The target was a STAS domain protein from Tautonia.

Target sequence: MGVATPEHDAGLYRVVEHGDVVEAAILCRNLPEGLCEALIEQATTRGWSRLMIDCSEVYFLTSLGLGALIRLDRLLRPSGGRLRLFGLKPDLRELFEITRIDRVVQICESREQANSSTW

Starting binder sequence: MSFIELFRREAEEALSLLRKARKRKNPAAAYLYESVLLHHARNFKRKTPSEEGLRFYDSVMERFERIRQ

The two are predicted to dock like this:
């Protein structure tokens, strides 16, 4: 259990499970790579498959953070799931487009699109 | 954390990762880290009004070009 990593308990993110869909909200403005690693750990230990992340509070994403999101999506695929992101600010959406990570991780226009699309 | 410090920390990390990717002959990783660095550098240059910021931008780009050689 992730009880030994205080970052995910220090108000850096919030998780709500809606049946077989998990919703994480990022609560910090500069997404630290440690937060992404904490989400990977929780996905592994809790067996998540369908994960959507609310990025509306995020203004900056590091190289390591981006790589960790890719690994998180990869972790979800064997159980038939995917990683979906929504709420990305325009500068960050451009980052995903330039790096072509939008071809790997699903970028959604809204929470409704992320939640309503067939998995 | 200030906008300059955010870029400084990311630039150092991206440059380190880029060096490692090139040493290991991993072109996919090199493309990724190069693209991330250039994105952040362009946004930093566009948004910083200070001469200090622009000089720092130039130093990052010089280091990047040395790695690309």
């Amino acid at each position: 259990m992730g009880v030994a990593t205080p970052e995910h308990d220090a108000g850096l993110y919030r998780v709500v499970e809606h049946g077989d869909v998990v919703e994480a909200a990022i609560l910090c403005r500069n997404l630290p790579e440690g937060l992404c690693e904490a989400l990977i750990e929780q996905a592994t230990t809790r067996g998540w498959s369908r994960l959507m992340i609310d990025c509306s509070e995020v203004y900056f994403l590091t190289s390591l953070g981006l790589g960790a999101l890719i690994r998180l999506d990869r972790l979800l695929r064997p159980s038939g799931g995917r990683l979906r992101l929504f709420g990305l600010k325009p500068d960050l959406r451009e980052l995903f487009e330039i790096t072509r990570i939008d071809r790997v991780v699903q970028i959604c226009e809204s929470r409704e699109q992320a939640n309503s699309s067939t998995w | 954390m200030s906008f300059i410090e955010l870029f400084r920390r990311e630039a150092e990390e991206a440059l380190s990762l880029l060096r490692k990717a090139r040493k290991r002959k991993n072109p996919a990783a090199a493309y990724l880290y190069e693209s991330v660095l250039l994105h952040h550098a362009r946004n930093f240059k566009r948004k910083t009004p200070s001469e200090e910021g622009l000089r720092f931008y130039d130093s990052v780009m010089e280091r990047f070009e040395r790695i690309r050689q």

All structures and effects on binding described here came from computational prediction, not from laboratory tests.

Trial 1 introduced Y31F/L32F in the binder's second helix, and the predicted effect on affinity was beneficial. Phe31 gave up the tyrosine's hydrogen bond to the backbone of target Ile98 but stayed against target Arg100. Phe32 kept the leucine's contacts with target Thr99 and Ile101 and also reached Leu66. Fuller coverage of this hydrophobic patch may have outweighed the lost bond. Both mutations were carried forward.

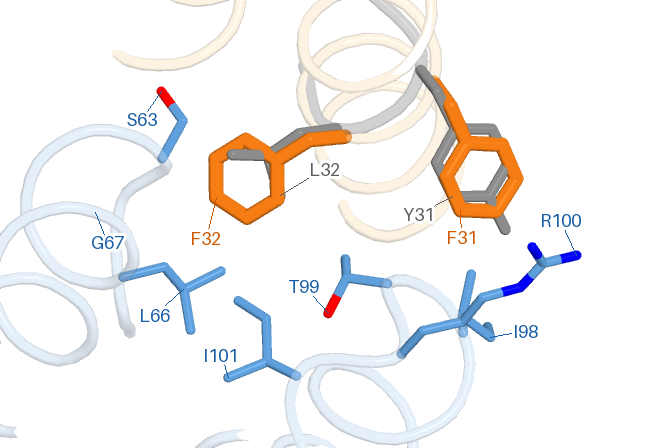
Y31F/L32F near target Leu66, Ile98, Thr99, Arg100 and Ile101, with old side chains gray, new ones orange and target residues blue. Throughout, dashed lines are the polar contacts of just the one model drawn; the text follows the consensus of the predictions, so the two can differ.

In trial 2, the Y33W/V36I variant was predicted to bind far less strongly than the running best. Binder Tyr33 had rested on target Ser63, and Val36 on Ser63, Leu66 and Leu95. The variant could not be placed reliably on the target, perhaps because one or both larger side chains crowded a close fit.

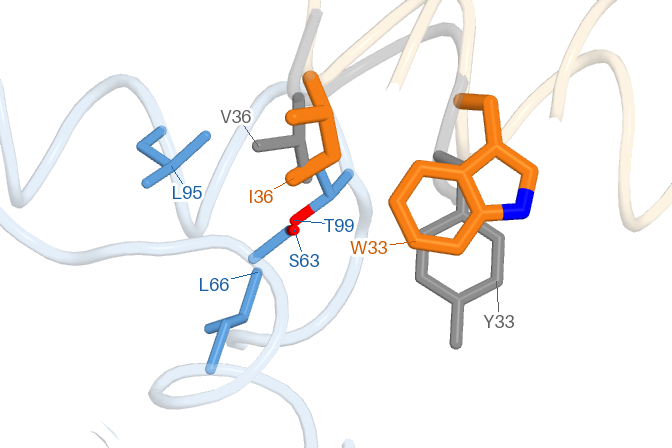
Y33W/V36I with target Ser63, Leu66, Leu95 and Thr99.

Trial 3, N43V, came out about level with the running best in predicted affinity. In the second helix, Asn43 had only grazed target Asp91, whereas valine packed against it. A nonpolar group probably gained little beside a carboxylate, and the mutation was dropped.

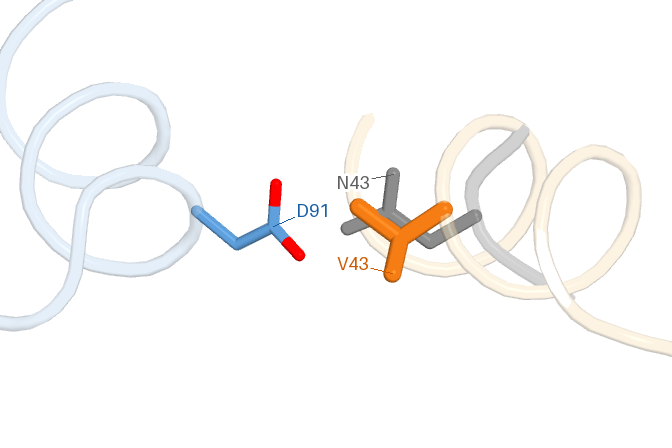
N43V beside target Asp91.

In trial 4, the F3Y variant was predicted to bind more favorably than the running best. Phe3, early in the first helix, had made no lasting target contact, while Tyr3 lay against target Phe60. The added hydroxyl may have helped position the ring on this aromatic loop residue. Tyr3 was kept.

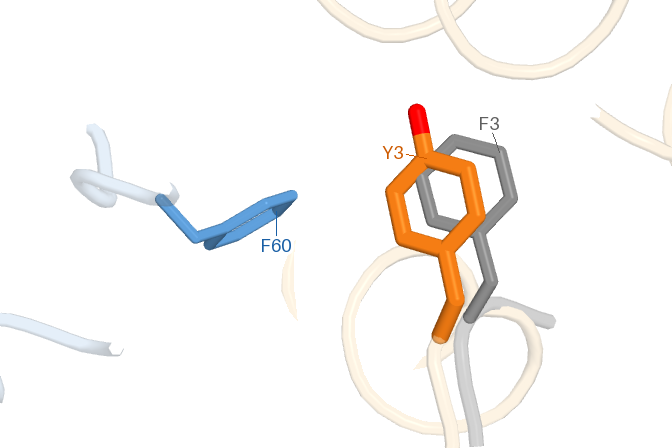
F3Y beside target Phe60.

In trial 5, E10L/E13K yielded a binder predicted to grip far less firmly than the running best. In the first helix, Glu10 had packed against target Phe60, Thr62 and Ser63 and hydrogen-bonded to Ser63's backbone and side chain, while Glu13 had touched target Leu64. No dependable binding mode emerged. Leucine cannot make those hydrogen bonds, a plausible cause, though the charge reversal was not tested separately.

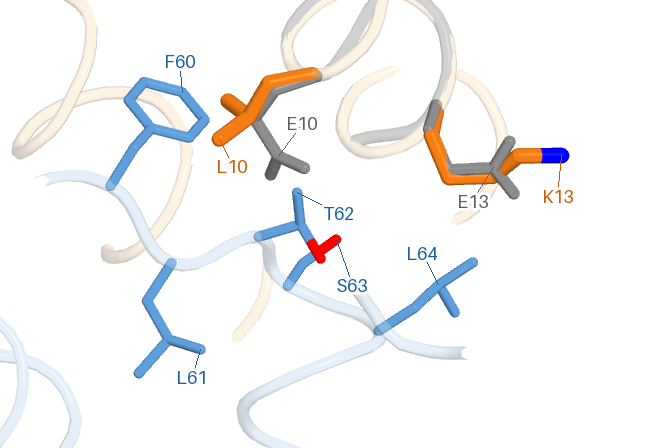
E10L/E13K laid onto the earlier design's pose, with target Phe60, Thr62, Ser63 and Leu64.

Trial 6 tested E10V/L17I, and the computed effect on affinity was strongly detrimental. Val10 still touched target Phe60 and Thr62 but lost Ser63, while Ile17, like the leucine, met target Leu64. Binder Glu13 picked up hydrogen bonds to target Thr62 and Ser63, but binder Phe31 and Ser35 came away from target Thr99. Losing the Glu10 anchor may have shifted the whole binder.

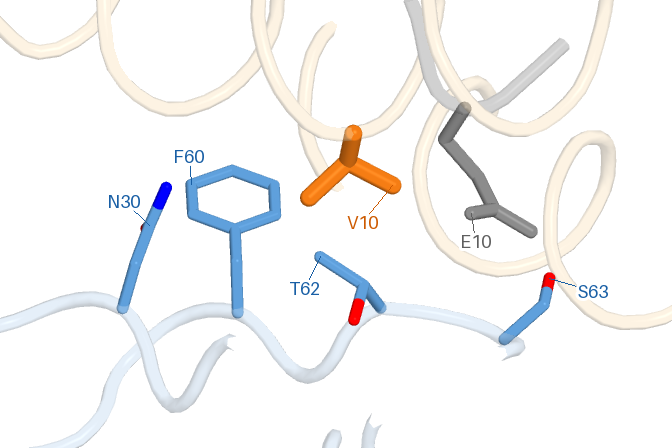
E10V with target Phe60, Thr62 and Ser63.

In trial 7, the Y3F/F31M variant seemed, by prediction, to bind less strongly than the running best. Restoring Phe3 removed the contact with target Phe60, consistent with trial 4. Met31 did not maintain the ring's packing on target Thr99 and Arg100, so either mutation could have contributed.

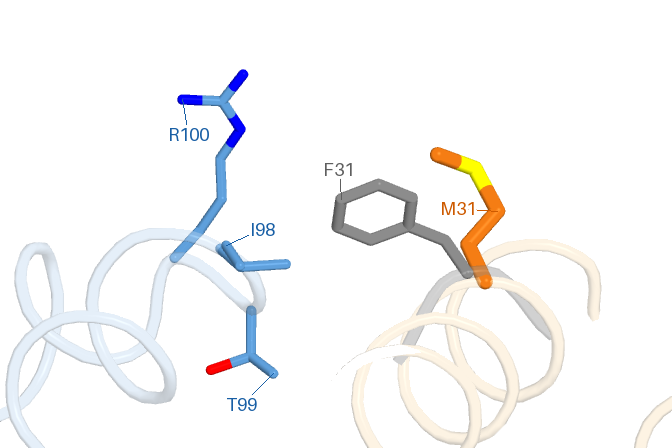
F31M near target Ile98, Thr99 and Arg100.

Trial 8, F7Y/F31G, came out far looser than the running best in predicted binding. Tyr7, in the first helix, settled against target Phe60, which Phe7 had only brushed, but Gly31 left target Thr99 and Arg100 uncovered. Glycine also tends to destabilize helices, making it the likelier cause.

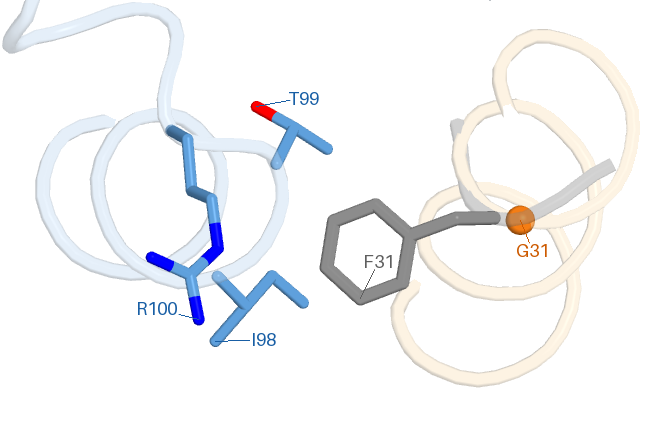
F31G near target Ile98, Thr99 and Arg100.

In trial 9, the S35W/H40V variant was computed to bind much less favorably than the running best. In the second helix, Ser35 had sat against target Thr99, and His40 had touched target Phe60 and hydrogen-bonded to the backbone of Leu61. The variant's placement was uncertain. Tryptophan may have been too bulky, and valine could not supply the histidine's bond.

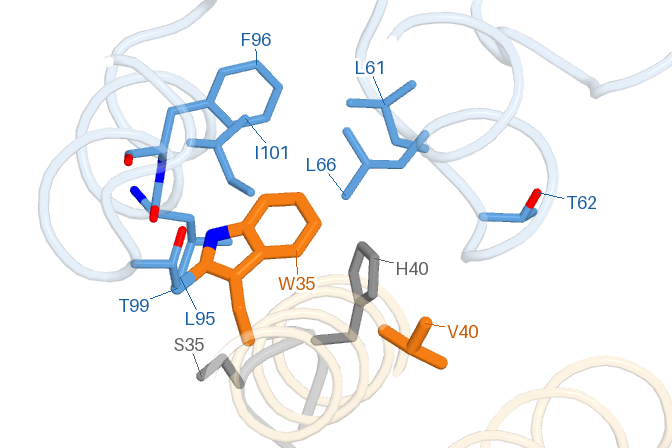
S35W/H40V with target Leu61, Leu95 and Thr99.

In trial 10, E13K/R46T yielded a binder expected to grip about as firmly as the running best, and it was not retained. Lys13 touched target Leu64 as the glutamate had, while Thr46, in the second helix, lost the arginine's salt bridge to target Asp91. That bridge appeared dispensable, and the tolerance of Lys13 pointed toward E10L as the problem in trial 5.

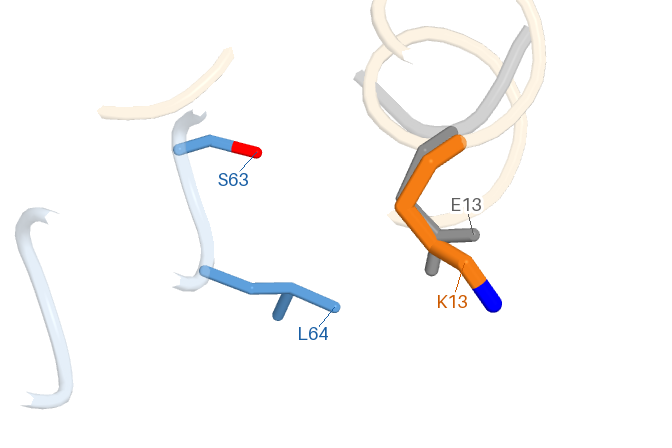
E13K with target Ser63 and Leu64.

Trial 11 tested N43Q, with no appreciable effect on affinity expected. The longer amide only skimmed target Asp91 and Glu94. As with valine, the result suggested that this binder position mattered little, and Asn43 stayed.

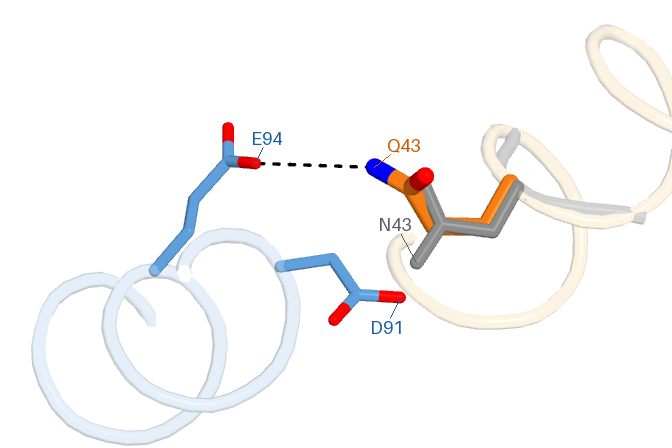
N43Q near target Asp91 and Glu94.

In trial 12, the L6E variant appeared in the model to bind far less strongly than the running best. Leu6, in the first helix, had packed against target Asn30 and Phe60. Glu6 exchanged those contacts for a salt bridge to target Arg29, which apparently could not replace nonpolar packing on the Phe60 ring.

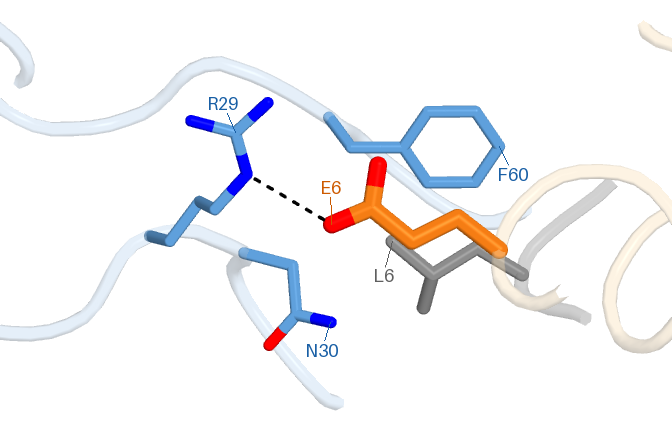
L6E with target Arg29, Asn30 and Phe60.

Trial 13, E10Q/F32L, came out much weaker than the running best in predicted binding. No trustworthy complex was obtained. Glutamine removed the charge that probably strengthened binder Glu10's hydrogen bonds to target Ser63, and leucine removed the ring that had spanned target Ser63, Leu66, Thr99 and Ile101. Their shares could not be separated.

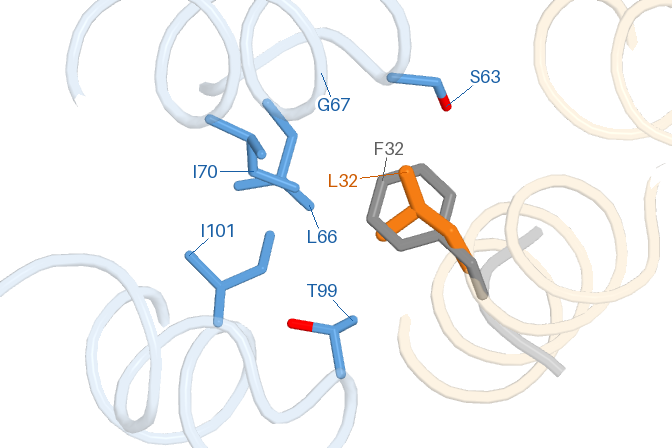
F32L with target Ser63, Leu66, Thr99 and Ile101.

In trial 14, the F7L/F32L variant was modelled as binding far less favorably than the running best. Leu7 met target Phe60, but Leu32 reached only target Thr99 and Ile101, losing Ser63 and Leu66. Binder Leu6 also left target Asn30, and Glu10 packed less closely on Ser63. This again suggested a preference for phenylalanine at binder position 32, although F7L may have contributed.

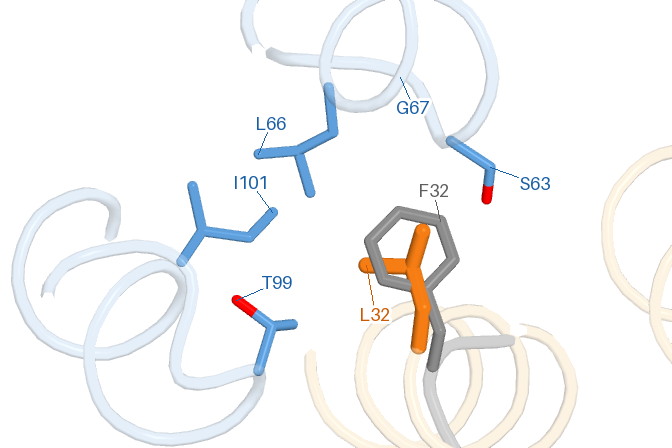
F32L with target Ser63, Leu66, Thr99 and Ile101.

In trial 15, E10D/E13T yielded a binder predicted to grip less firmly than the running best. Asp10 preserved the glutamate's contacts, including the hydrogen bonds to target Ser63. Thr13 lost touch with target Leu64, and binder Val36 moved from target Leu95 to Leu66. The shorter carboxylate may have held its bonds by pulling the binder slightly out of position.

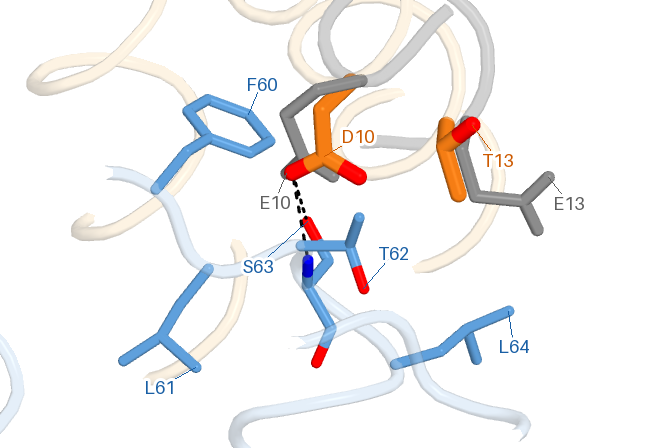
E10D/E13T with target Phe60, Thr62, Ser63 and Leu64.

Trial 16 tested R42K, and the expected effect on affinity was negligible. In the running best, Arg42 of the second helix had just brushed target Ile98, whereas Lys42 formed a salt bridge with target Glu94. Competition from water may have left that bridge worth little, and the mutation was not kept.

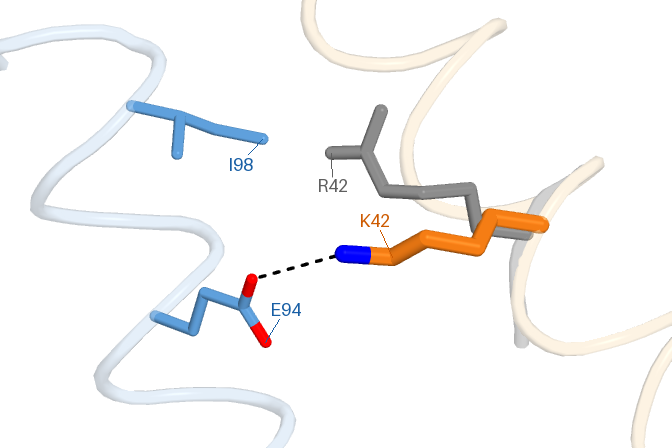
R42K with target Glu94 and Ile98.

In trial 17, the E13T/R24E variant was predicted to bind more strongly than the running best. With binder Glu10 intact, Thr13 touched target Leu64 as Glu13 had. Position 24, in the first helix, made no persistent target contact as either arginine or glutamate. The contacts did not explain the gain, and neither mutation could be credited alone. Both were kept.

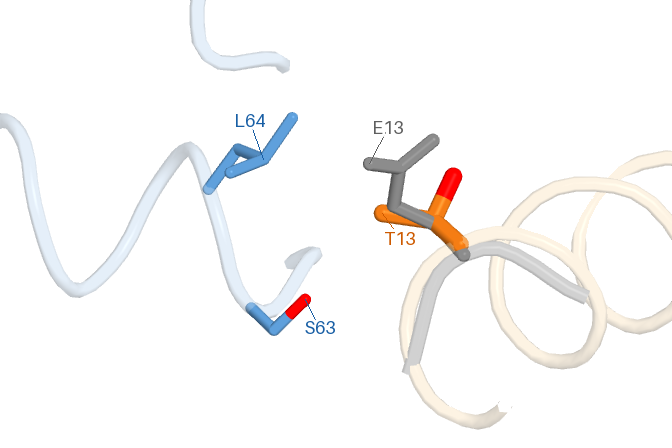
E13T with target Ser63 and Leu64.

The best design overall carried F3Y/E13T/R24E/Y31F/L32F. It was predicted to bind far better than the starting design, with a confidently modelled interface.

Final binder sequence: MSYIELFRREAETALSLLRKARKEKNPAAAFFYESVLLHHARNFKRKTPSEEGLRFYDSVMERFERIRQ

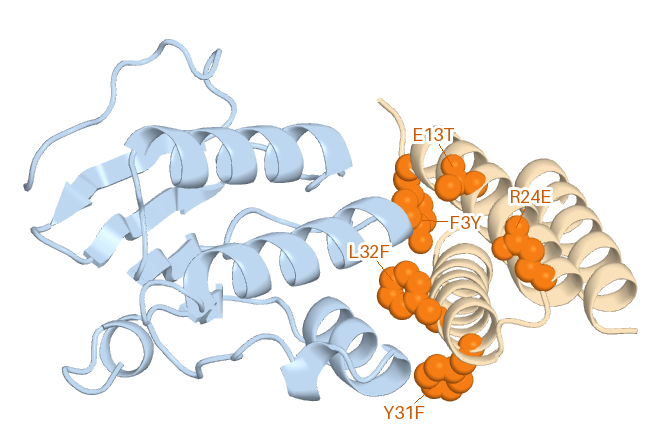
The final complex, with the target pale blue, the binder pale orange and side chains that differ from the start as orange spheres.

On the binder's first helix, the predictions favored Tyr3 and a hydrophobic Leu6 against target Phe60, and Glu10 hydrogen-bonded to target Ser63. Every variant replacing Glu10 fared worse, least so with aspartate, though each carried another mutation. On the second helix, they favored aromatic rings at 31 and 32, covering target Thr99, Arg100, Ile101 and Leu66. Tyr33, Ser35, Val36 and His40 seemed best left alone, on the evidence of paired mutations. Binder His39 and Lys47 engaged target Asp91 in the final model but were never varied.

Binder positions 13, 42, 43 and 46 appeared tolerant, and salt bridges from 42 or 46 seemed to add little. The predictions argued against a negative charge at 6, loss of the carboxylate at 10, removal of the rings at 31 and 32, and probably extra bulk at 33, 35 or 36.